# Reshaping an antibody's interface with ribosomal protein uL11

The starting design is an antibody Fv modelled against the large ribosomal subunit protein uL11 from Rickettsia massiliae. Every structure here is computed, and each change in binding is a prediction rather than a measurement.

Target: MSQKAIKGYINLIIPATGATPAPPIGPALGQRKVNIAAFCKDFNDATQGMEKGIPLPTVITVYEDSSFSFKIKTPPASYFLKKYAKITKGSSATKKEAVVGKVTMDDCCEIAKLKMPDLNTKNIEAATKIICGSAASMGLEVVGN

Starting design: VH: QVQLQQSGPELVRPGASVKMSCKASGYPFALYFMHWVKQRPGQALEWIGMINPFEGVSTLNQKFRGKATLNVDKSSNTAYMQLSSLTSEDSAVYYCARLKRRGSYWGQGTTLTVSS VL: DIQMTQSPASLSASVGETVTITCRASENIDDDLTWYQQKQGKSPQLLVYNADDLEEGVPSRFSGSGSGTQFSLKINSLQPEDFGGYFCQHRDTLPITFGGGTKLEVK

Structure prediction before any mutation:
């Protein structure tokens, strides 16, 4: 029994159903001699059935024979947080570039559950704190329910 | 491994409502639309609609507006369909399915019998 | 709505024969054609997607072809397990519609 030797990994964020040979996919895969068109087709076929445009962190494994496999991870915490956020601004703030908003602790917990497979912890309380940290980094206030 | 486990058979009277479930595992439930399909003997399958499990927003086939209501519970990875004002025309096998180009998967089906 | 016309509705064949099932769409659907197998009392199983792409684990005796409005599923050298129901589907345009099905029977 032999398995393919891994030559390396390529990490990209690719929108659901939106893989194209354009940068960053084409250059990243081309440098490693990976079949760009095959990857785009496989990724788009695998993500057809999702809402278009969801940002998907993708780990591409490149093998010594230039074949590939890939794993699609859950969307970034920021994607989920933007969906849950409630904007808190006065009428004069509608032109501000930064979004100021709120999420609840329950929202963060729900997001933590969704992202648990990709987090380095199995403890929901620790995972929720990670999501709360991401919310704070985006300028979101974490409030009670 | 993808699994879609549907609730058991239902025997109901005309005019009643029924709610059936579809519990998903083996894939990120909240990220893929869940579809519902009706199968009656001697007829082509009919698409009832789909639901985005993350947002809970559904899209129904016009034929089933007012008949079917789709819901999800993200915390239990379960989709639900309610059928209302049942008639004998609603007797069928109902499937939940994750419909995709590659890797479409169907539940085992729920048989609904509407009988006086 | 896109109508999917599948033929024949019923087909009898012997083990070892080659059969072809056709599906016609009422308007252009490019390669958006999926083939399923459905045995009596069972859920549909994916065979072919994108008109001619074989799902992983499906025997190579199955093949799909076509584009636009005319599509075919070919089964070479029928095996006993191949008897049952077959139907086509498109999915990129809502509502999703299905062919009327083909019952493939031994004899």

Residues are numbered sequentially along each chain, not by an antibody scheme. Heavy-chain Leu31, Tyr32 and Phe33, in CDR-H1, gather around Met50 in a target loop. In CDR-H2, Phe54 lies against the target's helical Phe80, Lys83, Tyr84 and Leu114. CDR-H3 and the light chain meet a polar helix carrying target Lys41, Asp42, Asp45 and Gln48.

Each trial is compared with the reference, the best design so far.

## Trial 1: heavy-chain leucine 31 to glutamine and lysine 100 to glutamine; light-chain aspartate 53 to glutamate and arginine 91 to isoleucine

This variant is predicted to bind worse, and its position is uncertain. In the reference, heavy-chain Leu31 rests on target Met50, Pro75 and Phe80, a greasy patch that probably suits polar glutamine poorly. Light-chain Arg91 hydrogen-bonds to target Gln48, which isoleucine's side chain cannot do.

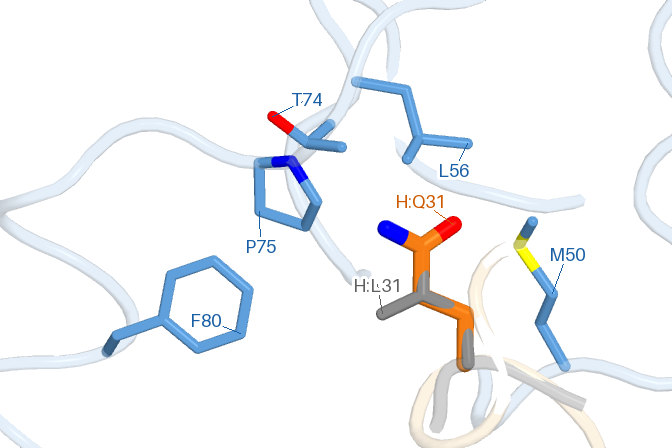
Heavy-chain leucine 31 to glutamine near target Met50, Pro75 and Phe80, with old side chains gray, new ones orange and target residues blue. Throughout, dashed lines are the polar contacts of just the one model drawn; some don't hold up in repeat predictions, and the text doesn't count them.

## Trial 2: heavy-chain arginine 102 to isoleucine; light-chain tyrosine 49 to isoleucine and arginine 91 to tyrosine

Predicted binding is worse, with no reliable placement. Isoleucine cannot reproduce heavy-chain Arg102's salt bridge to target Asp42. The substitutions also replace the light-chain framework tyrosine lying against target Asp45 and the arginine bonded to Gln48, so the cause is unclear.

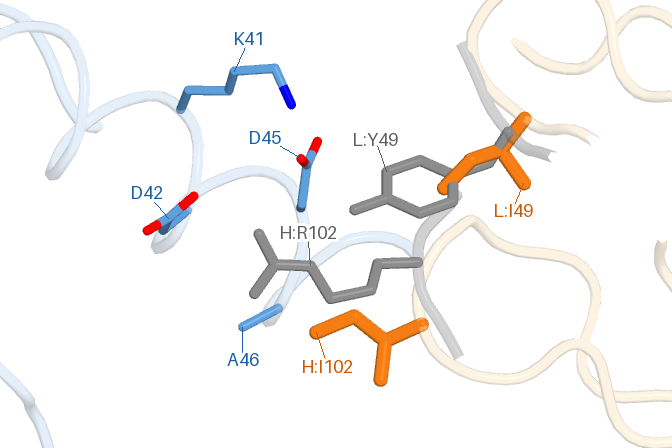
Heavy-chain arginine 102 to isoleucine and light-chain tyrosine 49 to isoleucine near target Asp42 and Asp45.

## Trial 3: heavy-chain leucine 31 to tryptophan and tyrosine 32 to isoleucine

The pair is predicted to bind worse, and its docking is doubtful. Tryptophan may crowd leucine's patch, while isoleucine lacks the ring that heavy-chain Tyr32 lays against target Gly49 and Met50.

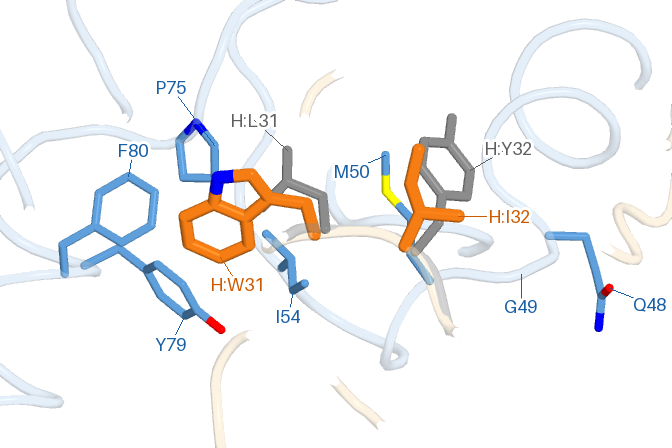
Heavy-chain leucine 31 to tryptophan and tyrosine 32 to isoleucine around target Met50 and Phe80.

## Trial 4: heavy-chain phenylalanine 33 to leucine and phenylalanine 54 to tyrosine

The prediction is for worse binding, without a trustworthy structure. Leucine offers target Met50 less surface than the original ring, and tyrosine brings a hydroxyl to the largely hydrophobic site by target Phe80. Either could matter.

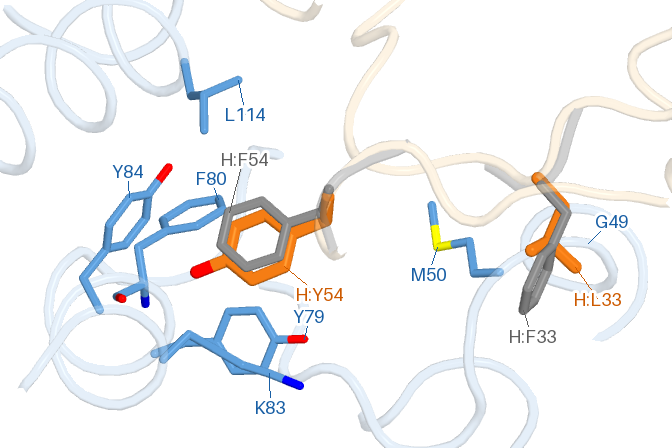
Heavy-chain phenylalanine 33 to leucine and phenylalanine 54 to tyrosine near target Met50, Phe80 and Tyr84.

## Trial 5: heavy-chain phenylalanine 33 to leucine and arginine 102 to lysine

This combination is predicted to bind worse and finds no convincing orientation. Lysine preserves the positive charge that faced target Asp42, so the trouble may be its different shape, or the missing ring beside Met50.

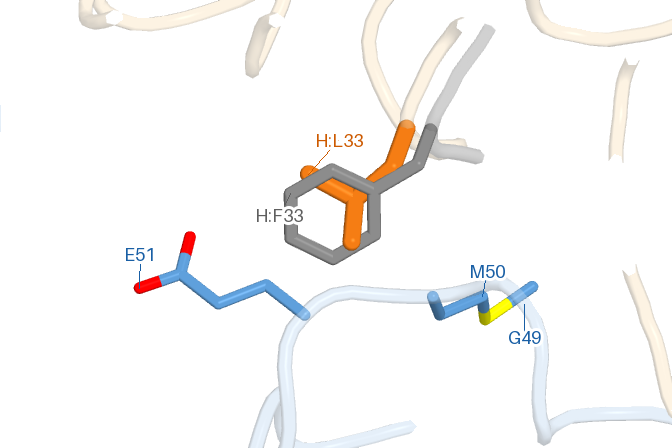
Heavy-chain phenylalanine 33 to leucine beside target Gly49, Met50 and Glu51.

## Trial 6: heavy-chain alanine 30 to valine and lysine 100 to glutamine

The design is predicted to bind far better and becomes the reference. Alanine only grazed target Leu114, whereas the larger valine nestles against it. Glutamine keeps lysine's hydrogen bond to the target's Ala46 backbone and its contact with Gln48, so neither requires a charge.

Heavy-chain Leu31 loses touch with target Phe80, and heavy-chain Tyr32 gives up its own bond to Ala46. The added hydrophobic packing plausibly helps, but the two substitutions share the credit.

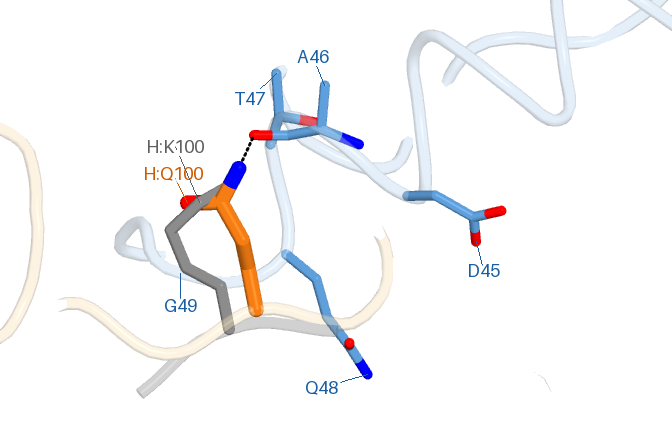
Heavy-chain lysine 100 to glutamine beside target Ala46 and Gln48.

## Trial 7: heavy-chain tyrosine 32 to proline and phenylalanine 33 to leucine

Far worse binding is predicted, in a different pose. Both rings had rested on target Met50, and neither replacement does. Proline merely brushes the target, while position 33's backbone hydrogen bond shifts from target Gly49 to Gln48. The rings may help hold the loop in register.

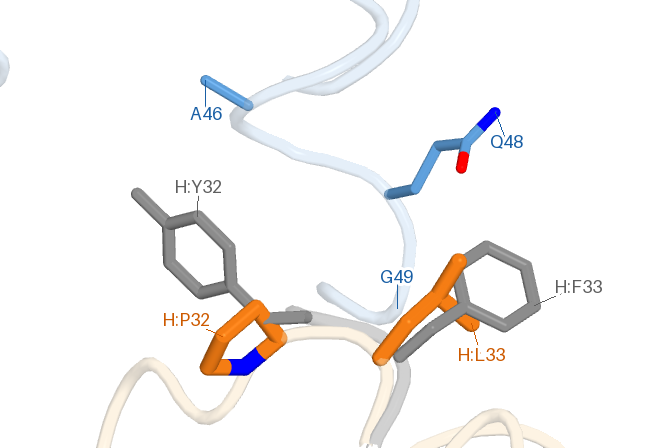
Heavy-chain tyrosine 32 to proline and phenylalanine 33 to leucine near target Ala46, Gln48 and Gly49.

## Trial 8: heavy-chain tyrosine 32 to valine, phenylalanine 33 to asparagine, arginine 101 to histidine and arginine 102 to lysine

This set is predicted to bind far worse, with no dependable fit. It removes both rings from target Met50 and replaces the CDR-H3 arginines lying along Asp45, disturbing two parts of the interface together.

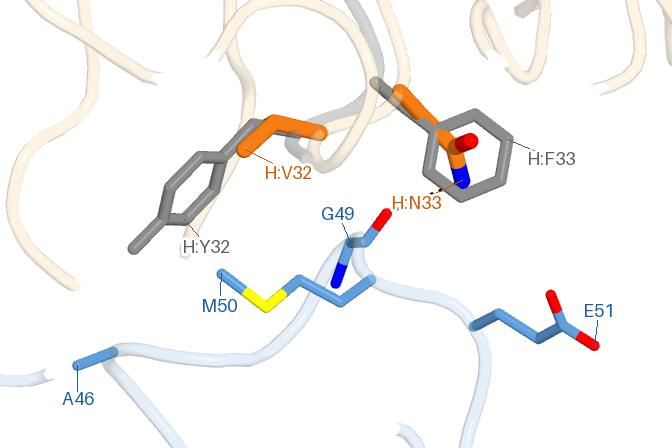
Heavy-chain tyrosine 32 to valine and phenylalanine 33 to asparagine near target Gly49 and Met50.

## Trial 9: heavy-chain phenylalanine 33 to tyrosine, phenylalanine 54 to methionine and serine 104 to alanine

Predicted binding is better, and all three substitutions carry forward. Tyrosine preserves the packing on target Met50 and Glu51 and the backbone bond to Gly49. Flexible methionine trades target Leu114 for Tyr79, perhaps following the helix more closely. Position 104 makes no lasting contact either way.

Heavy-chain Leu31 regains target Phe80, while heavy-chain Arg102 loses its salt bridge to Asp42. Target Lys41 switches partners from light-chain Asp53 to light-chain Asp31, and now has heavy-chain Arg101's like charge nearby.

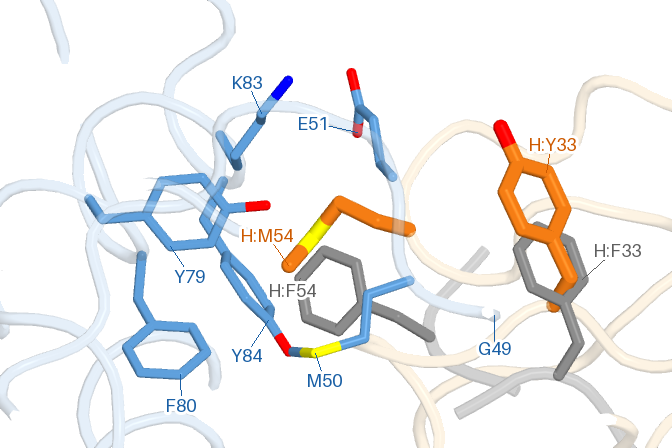
Heavy-chain phenylalanine 33 to tyrosine and phenylalanine 54 to methionine near target Met50, Tyr79 and Phe80.

## Trial 10: light-chain arginine 91 to tyrosine and aspartate 92 to asparagine

The variant is predicted to bind far worse and cannot be placed with confidence. In the reference, this CDR-L3 arginine hydrogen-bonds to target Gln48, while the aspartate only skims it. A rigid ring may fit badly here, though the lost charges could also matter.

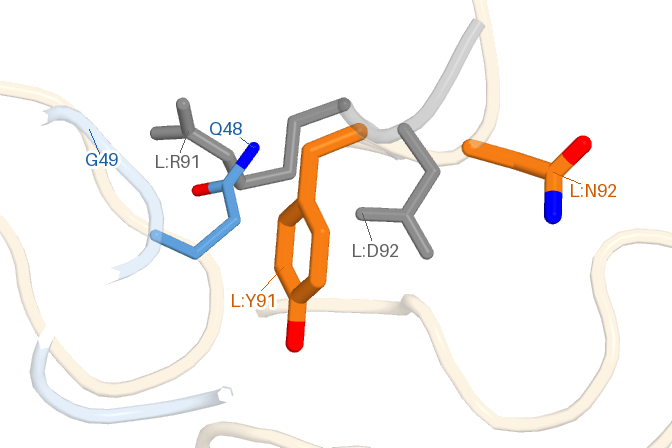
Light-chain arginine 91 to tyrosine and aspartate 92 to asparagine near target Gln48.

## Trial 11: heavy-chain leucine 31 to tyrosine, tyrosine 32 to methionine and glutamate 55 to tyrosine; light-chain aspartate 92 to histidine

Binding is predicted to be far worse, and the arrangement is unresolved. Two side chains on target Met50 change shape, and the glutamate that paired with target Lys83 is gone. No single cause can be picked out.

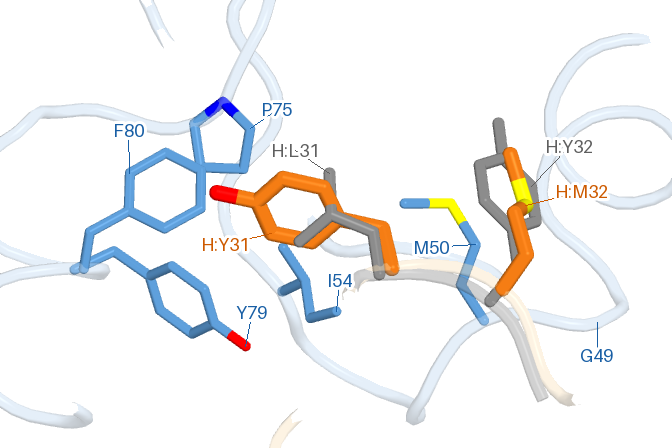
Heavy-chain leucine 31 to tyrosine and tyrosine 32 to methionine around target Met50 and Pro75.

## Trial 12: heavy-chain tyrosine 32 to phenylalanine and glutamate 55 to aspartate; light-chain aspartate 53 to threonine and arginine 91 to leucine

This design is predicted to bind better, making it the new reference. Phenylalanine keeps a ring on target Met50. The shorter aspartate gives up the salt bridge to target Lys83 but escapes the like charge of Glu51. Light-chain position 53 stays out of steady contact.

Leucine rests on target Gln48 without arginine's hydrogen bond, and light-chain Asp92 now supplies one. Heavy-chain Arg101 loses its packing on Gln48, and heavy-chain Arg102 its backbone bond to target Asp45. Relieved repulsion may contribute, but the contacts do not clearly explain the gain.

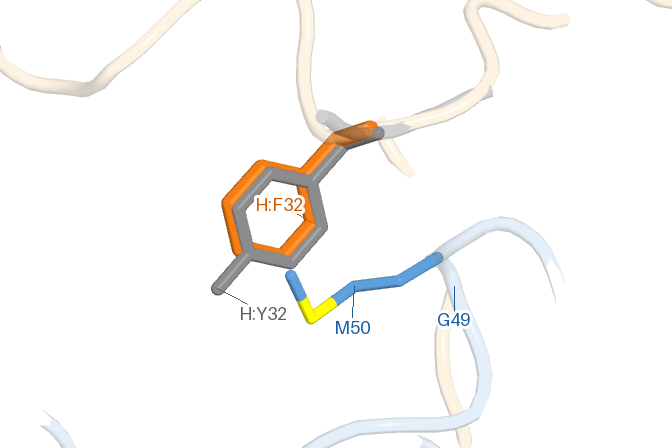
Heavy-chain tyrosine 32 to phenylalanine beside target Gly49 and Met50.

## Trial 13: heavy-chain leucine 31 to threonine; light-chain aspartate 92 to asparagine

The pair is predicted to bind far worse, leaving no credible pose. Small, polar threonine probably cannot span target Met50, Pro75 and Phe80 as leucine does. Neutral asparagine may also weaken the hydrogen bond to target Gln48.

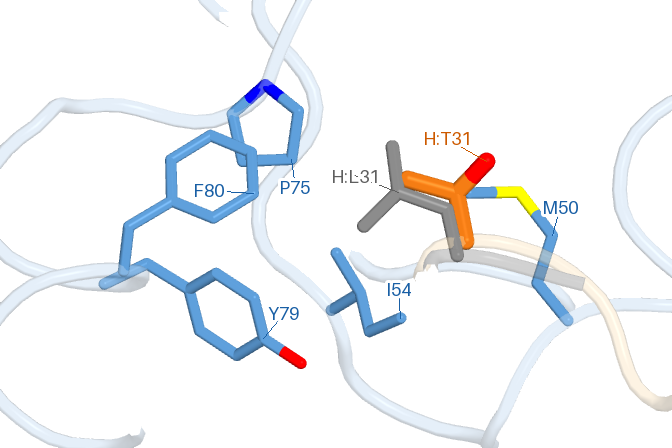
Heavy-chain leucine 31 to threonine near target Met50, Pro75 and Phe80.

## Trial 14: light-chain aspartate 31 to serine and leucine 91 to valine

The variant is predicted to bind about the same, so the reference stands. Serine loses the salt bridge to target Lys41, and valine scarcely reaches Gln48. Heavy-chain Arg101 settles back against Gln48, possibly compensating.

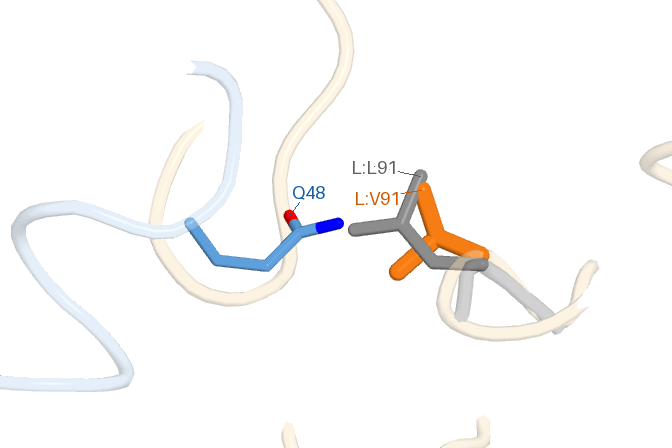
Light-chain leucine 91 to valine beside target Gln48.

## The final design

The best design comes from trial 12 and also carries the substitutions of trials 6 and 9. It is predicted to bind far better than the start, with a confidently modelled interface.

Final design: VH: QVQLQQSGPELVRPGASVKMSCKASGYPFVLFYMHWVKQRPGQALEWIGMINPMDGVSTLNQKFRGKATLNVDKSSNTAYMQLSSLTSEDSAVYYCARLQRRGAYWGQGTTLTVSS VL: DIQMTQSPASLSASVGETVTITCRASENIDDDLTWYQQKQGKSPQLLVYNADTLEEGVPSRFSGSGSGTQFSLKINSLQPEDFGGYFCQHLDTLPITFGGGTKLEVK

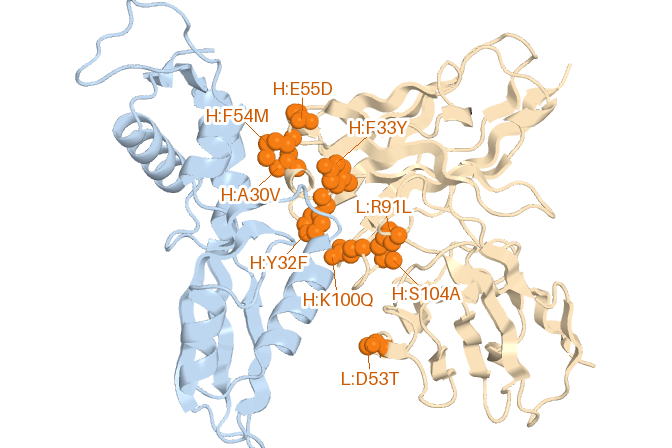
The final complex, with the target pale blue, the binder pale orange and side chains that differ from the start as orange spheres.

## What this target wants

The predictions favor hydrophobic packing around target Met50 and the nearby helices. On the heavy chain, that means valine at 30 against target Leu114, leucine at 31, aromatic rings at 32 and 33, and methionine at 54 along target Tyr79, Phe80 and Lys83.

At the polar helix, they favor heavy-chain Gln100 bonding to the target's Ala46 backbone, heavy-chain Arg101 and Arg102 along target Asp45, and light-chain Asn50 and Asp92 bonding to target Asp45 and Gln48 respectively. Light-chain position 91 accepts leucine or valine, and individual salt bridges appear dispensable.

The predictions discourage replacing heavy-chain Leu31, heavy-chain Arg102 or light-chain Asp92, removing either ring at heavy-chain 32 and 33, or putting tyrosine at light-chain 91. These substitutions always came with others, so each warning is an inference.